Biochemist: The target is a GIY-YIG domain-containing protein from Alphaproteobacteria.

Target sequence: MELRVTRSAHVYVMTNKPMGILYIGVTDNLPARITAHRSGTGSEFCRKWQLKRLVYVEPFDRIDEAIAREKALKKWNRLWKLRLVCEANPEWADLFETISG

Starting nanobody: EVQLVESGGRLVRTGGSLRLSCAASGLTSSDPFASWFRQAPGKEREVVADINTNTGWTWHADFVKGRFTISRDNAKNTVYLQMNSLKPEDTAVYYCARARGAGPSGYSHWGQGTQVTVSS

In silico complex, binder last:
């Protein structure tokens, strides 16, 4: 068995505004993926709805753990997703600068 | 031990109003989210409204927006659901619940339920 050594896997949430439209994703290269979403070259959903604000990040040691978490979160109702963001990031601040530095 | 007791459910006519109460005992600040759920016969339990009892942040499901309002009285450890413009489809057992975390596995305490019946 080969363990995948990665910089970190992350589940993340993009939005257009506080309490806005939510996009849940997973990546093993968070800065690159969020940059793509912000520039319109990421997901078509993020481009269509102008989801440029990163409001939630959850790190994992392994990508398969992150994928499992992302699948679970996609099944949550909207309230639970909103609570997740509000608990971690009550101001709905854009976290992009914190991951770019 | 945390106990949640709902009250206020009764029979009302379409268009009527009702206020549900959920009194908590033994509660700590580690369970800040209070939710109202409802379950109609043969249907799955669904969340109606939520409040963070520490911050006052509220959320309401789209199917009750403008008609139902969740609120709190922290001095009485009580959460309320003001229900206006009631419709027959609002008929259900209403439950209050407390959560410490965001997802469904975060609900640690549930009340016994209170029946709301809305007649034509």

Every structure and binding effect we discuss is computed, not measured.

Numbering sequentially along each chain, what does Pro104→Gly in the nanobody's CDR3 do?

Structural biologist: It is predicted to be damaging. The proline rests against the target's Trp76 and Trp80, and with glycine the binder has no reliable placement. Proline probably offers both a ring for the tryptophans to touch and a stiffer loop.

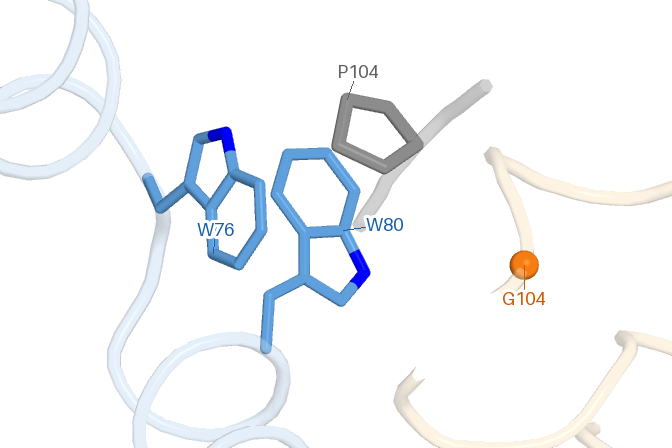
Pro104→Gly overlaid on the earlier pose, with the old side chain gray, the new residue orange and target Trp76 and Trp80 blue. Each close-up shows one of several predicted models, with close polar atoms joined by dashes; a bond that most other predictions lack is treated as absent in the text.

Biochemist: And Tyr107→Phe, also in CDR3?

Structural biologist: That variant is predicted to bind more weakly. The tyrosine hydrogen-bonds to Arg83, on a target helix. Phenylalanine's contacts are uncertain, but it lacks only the hydroxyl, which suggests that this bond matters.

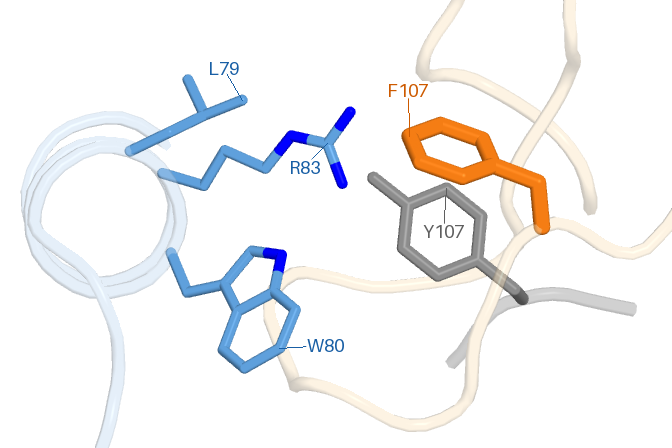
Tyr107→Phe beside target Leu79, Trp80 and Arg83.

Biochemist: What about Ser35→Ile in CDR1?

Structural biologist: It is predicted to be damaging. The serine only grazes target Arg83, and the variant cannot be placed with confidence. A branched, greasy side chain may crowd the arginine, though the contacts don't establish that.

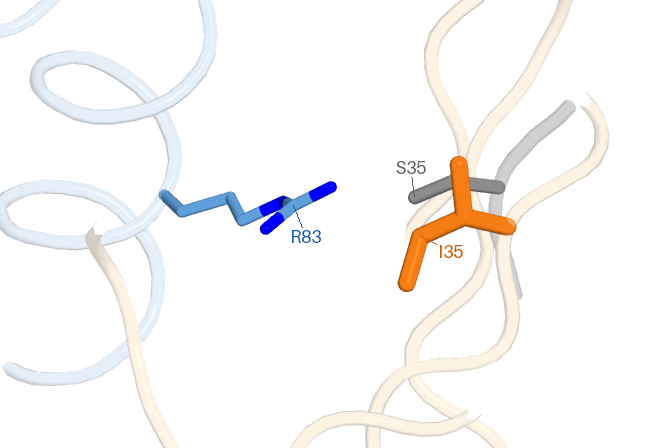
Ser35→Ile near target Arg83.

Biochemist: How does Ser35→Thr + Trp57→Val fare?

Structural biologist: The pair is predicted to weaken binding. In CDR2, Trp57 covers the target's Met19, Leu79, Leu82, Arg83 and Cys86. No dependable pose emerges afterwards. Valine seems too small for that largely hydrophobic patch, but the threonine could contribute too.

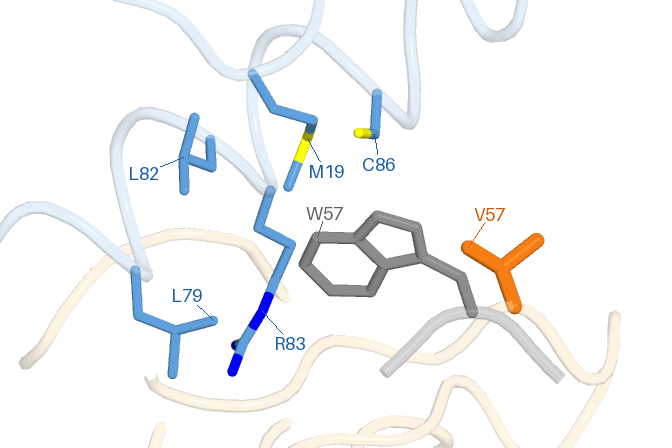
Trp57→Val with target Met19, Leu79, Leu82, Arg83 and Cys86.

Biochemist: What happens with Gly103→Asp in CDR3?

Structural biologist: It is predicted to be tolerated, with about the same binding, so the starting design remains the current lead. The glycine skims target Trp76, Trp80 and Arg83. Aspartate settles against Trp76 while the binder's Ala102 loses that contact, perhaps an even trade.

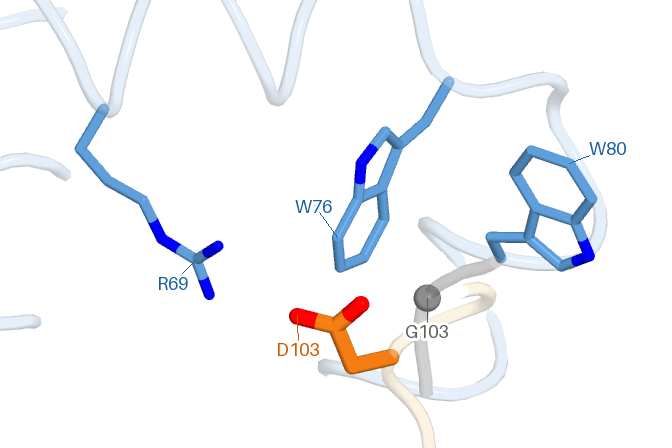
Gly103→Asp with target Arg69, Trp76 and Trp80.

Biochemist: And Asp50→Tyr + Gly103→Ile?

Structural biologist: Together they are predicted to be damaging. Asp50, in CDR2, touches target Leu79 and forms a salt bridge with Arg83. The new arrangement is unresolved. Losing the charge is a plausible cause, although this trial cannot separate it from the added bulk in CDR3.

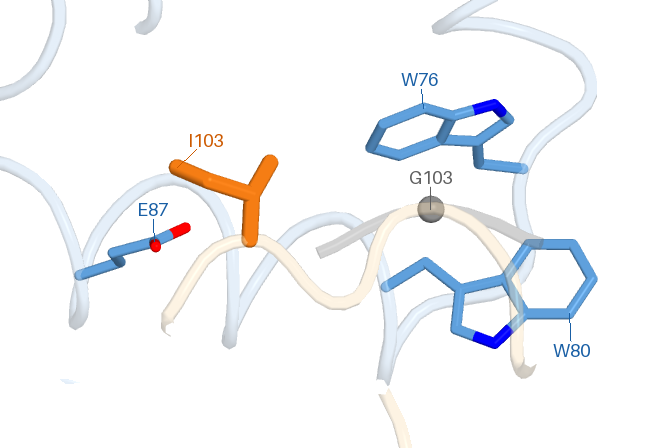
Gly103→Ile superimposed on the earlier pose, near target Trp76, Trp80 and Glu87.

Biochemist: What does Asp50→Ile do alone?

Structural biologist: The variant is predicted to bind more weakly, and its position is uncertain. Isoleucine might suit target Leu79, but it cannot pair with Arg83. Both replacements of the aspartate point to a need for its negative charge.

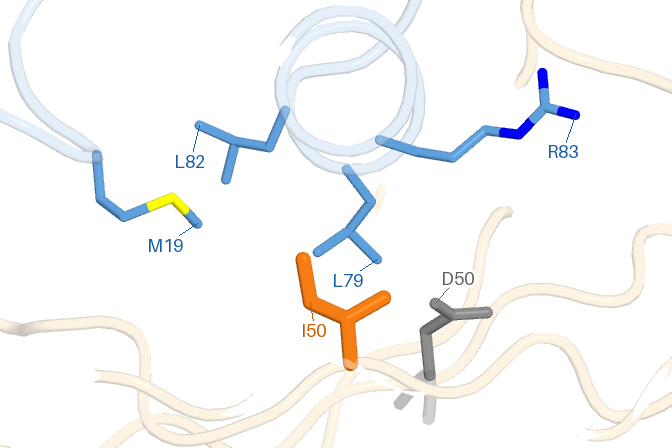
Asp50→Ile beside target Met19, Leu79, Leu82 and Arg83.

Biochemist: How about Trp57→Tyr?

Structural biologist: That mutation is predicted to be damaging, leaving no trustworthy pose. An aromatic ring alone is apparently insufficient. Tryptophan's broader, less polar face may better cover the patch around target Met19 and Leu79.

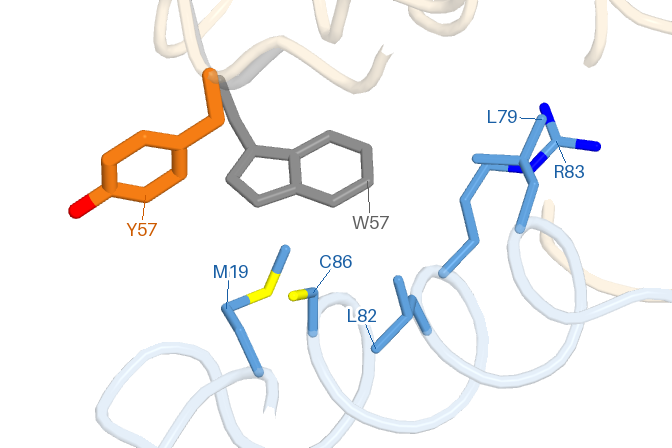
Trp57→Tyr laid onto the earlier pose, with target Met19, Leu79, Leu82, Arg83 and Cys86.

Biochemist: What comes of Pro104→Asp?

Structural biologist: Weaker binding is predicted. The ring that meets target Trp76 and Trp80 gives way to a charged group whose contacts are unclear. As with glycine, I suspect a loss of nonpolar packing and loop shape.

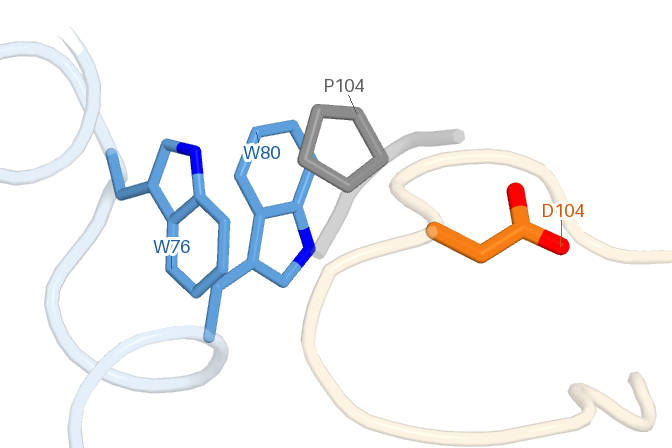
Pro104→Asp beside target Trp76 and Trp80.

Biochemist: And Phe33→His + Ser35→Met, both in CDR1?

Structural biologist: This combination is predicted to be damaging. Phe33 lies against target Arg83, which Ser35 just brushes, and the variant finds no convincing fit. Histidine offers a smaller, more polar ring and methionine needs more room, so either could be responsible.

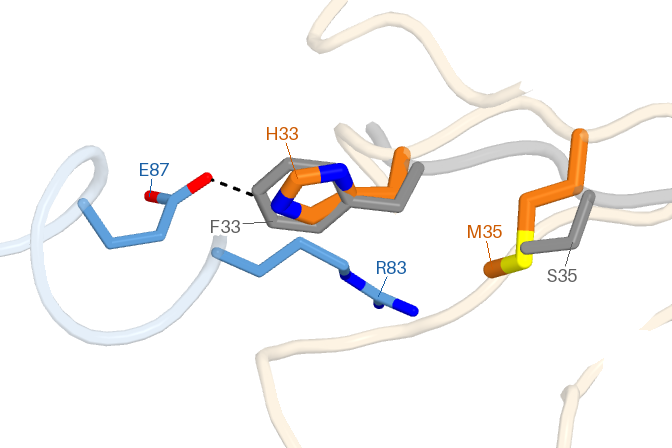
Phe33→His + Ser35→Met near target Arg83 and Glu87.

Biochemist: What about Tyr107→Arg?

Structural biologist: That design is predicted to bind more weakly. Its geometry is unsettled, but it replaces a hydrogen-bond partner of target Arg83 with a like charge. The phenylalanine variant lacks the same hydroxyl, and here repulsion may add to the loss.

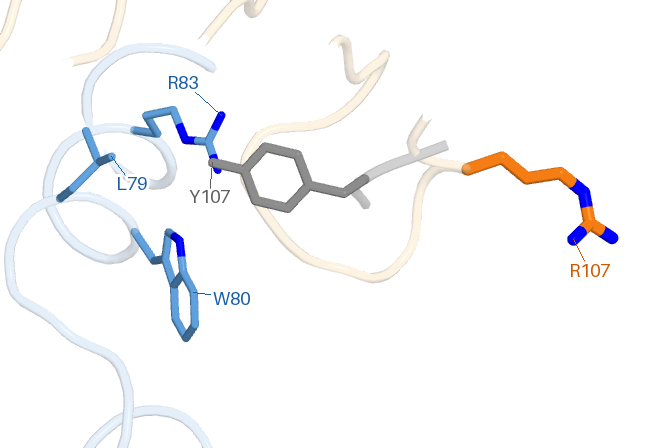
Tyr107→Arg overlaid on the earlier pose, with target Leu79, Trp80 and Arg83.

Biochemist: How does Ala102→Trp in CDR3 turn out?

Structural biologist: It is predicted to be damaging. Alanine nestles among target Trp76, Arg83 and Leu84, with its backbone hydrogen-bonded to Arg83. Tryptophan yields no clear placement and is probably too large to let the backbone approach so closely.

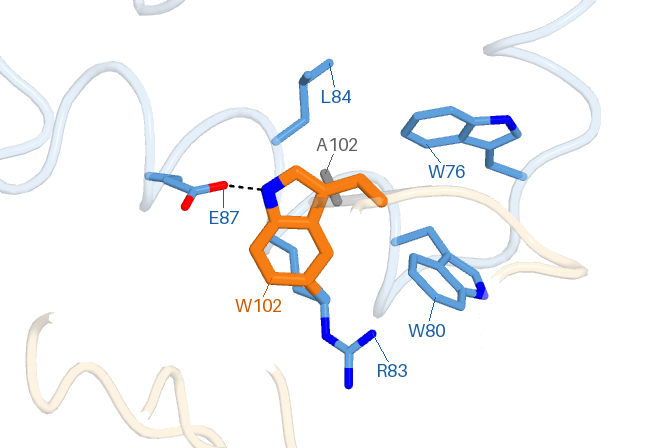
Ala102→Trp among target Trp76, Trp80, Arg83, Leu84 and Glu87.

Biochemist: And Trp57→Glu + Pro104→Val?

Structural biologist: The double mutant is predicted to bind more weakly, with no reliable contacts to inspect. Glutamate would bring charge to the patch around target Leu79, while valine removes the ring beside target Trp76 and Trp80. Their effects can't be separated.

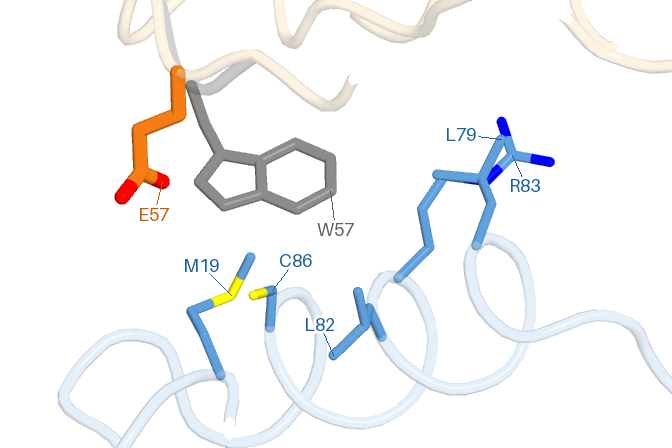
Trp57→Glu on the earlier pose, near target Met19, Leu79, Leu82, Arg83 and Cys86.

Biochemist: What about Trp57→Glu + Ala102→Gly?

Structural biologist: This pairing is also predicted to be damaging, and how it would sit is unknown. Besides losing the tryptophan's broad surface, it removes the methyl group near target Leu84 and may loosen CDR3. Glycine's own effect remains open.

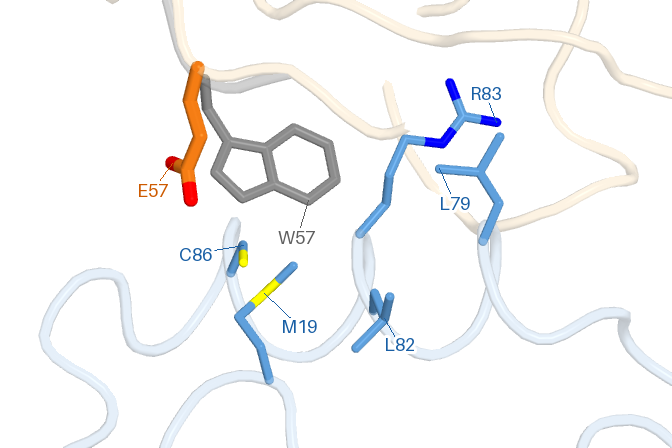
Trp57→Glu superimposed on the earlier pose, with target Met19, Leu79, Leu82, Arg83 and Cys86.

Biochemist: And Phe33→Tyr + Ser108→Asp?

Structural biologist: The pair is predicted to be advantageous, and both mutations enter the current lead. Tyr33 keeps the contact with target Arg83 and adds packing and a hydrogen bond to Glu87, although the binder's Ala102 slips off target Trp76. Position 108, in CDR3, has no steady target contact before or after. A hydroxyl donating to glutamate is an attractive explanation, but neither mutation appears alone.

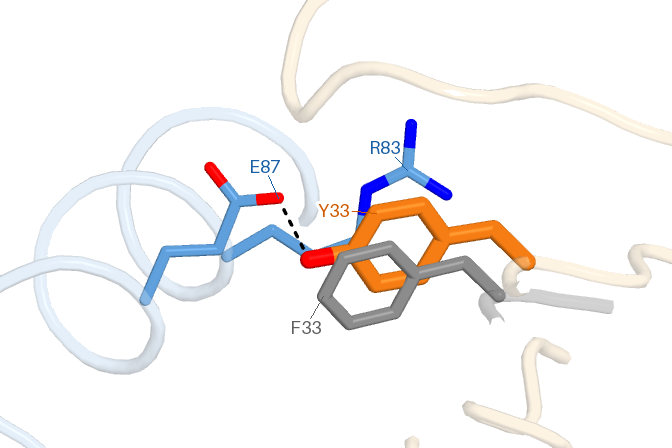
Phe33→Tyr beside target Arg83 and Glu87.

Biochemist: From that lead, what does Tyr33→Asp + Gly103→Trp do?

Structural biologist: It is predicted to bind far more weakly, so the current lead stands. No credible pose results. Aspartate removes the ring against target Arg83 and could repel Glu87, while tryptophan may crowd the loop near target Trp76 and Trp80. Either or both could matter.

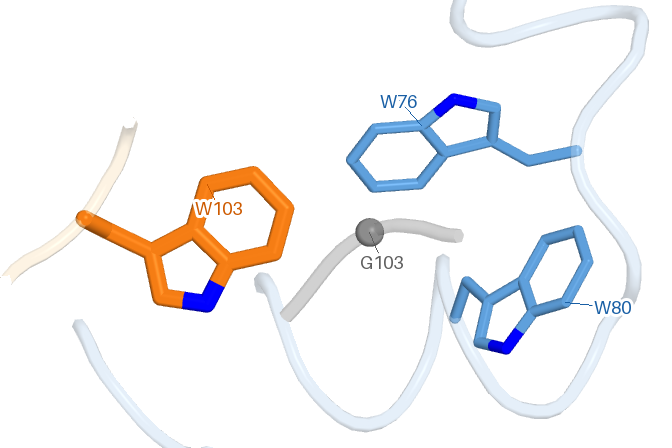
Gly103→Trp laid onto the earlier pose, near target Trp76 and Trp80.

Biochemist: How about Gly106→Ser in CDR3?

Structural biologist: This variant is predicted to bind far more tightly and becomes the current lead. Glycine makes no lasting target contact, serine only brushes target Arg83, and the binder's Trp57 loses its packing with target Leu82 and Cys86. Those contacts don't explain the gain. Serine might restrain the loop in a useful shape, but that is conjecture.

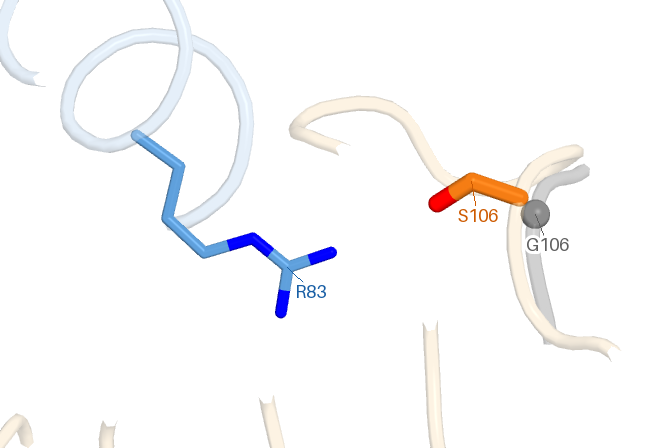
Gly106→Ser near target Arg83.

Biochemist: Which design ranks best overall?

Structural biologist: The one carrying Phe33→Tyr + Gly106→Ser + Ser108→Asp. It is predicted to bind far more tightly than the start, with moderate confidence in the modelled interface.

Its sequence: EVQLVESGGRLVRTGGSLRLSCAASGLTSSDPYASWFRQAPGKEREVVADINTNTGWTWHADFVKGRFTISRDNAKNTVYLQMNSLKPEDTAVYYCARARGAGPSSYDHWGQGTQVTVSS

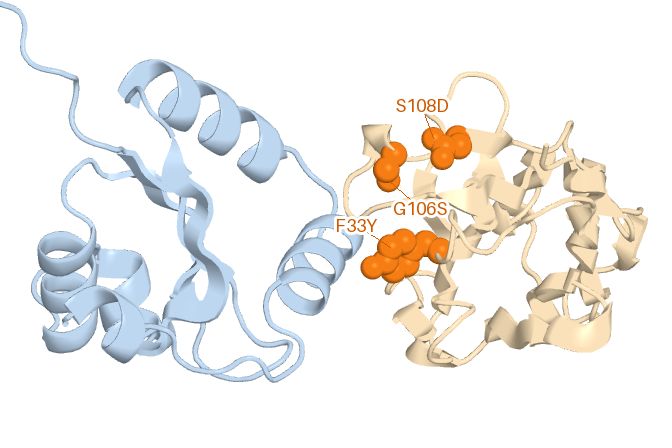
The final complex, with the target pale blue, the binder pale orange and side chains that differ from the start as orange spheres.

Biochemist: So what does this target want from a binder?

Structural biologist: The predictions favor surrounding target Arg83 with partners. The binder supplies a negative charge at Asp50, a hydroxyl at Tyr107, backbone hydrogen bonds from Gly101 and Ala102, and a ring at Tyr33, which also hydrogen-bonds to target Glu87.

They also favor nonpolar cover nearby. The binder's Val47, Trp57 and Trp59 gather on target Leu79, with Trp57 reaching target Met19. Its Pro104 meets target Trp76 and Trp80, and its Phe37 and Tyr107 also lie against Trp80. Within the binder, small residues look preferable at 35 and 102, serine is favored over glycine at 106, and aspartate is tolerated at 103.

They argue against removing the charge at 50 or the hydroxyl at 107, shrinking Trp57, replacing Pro104, or adding bulk at 35 or 102, close to the target's arginine.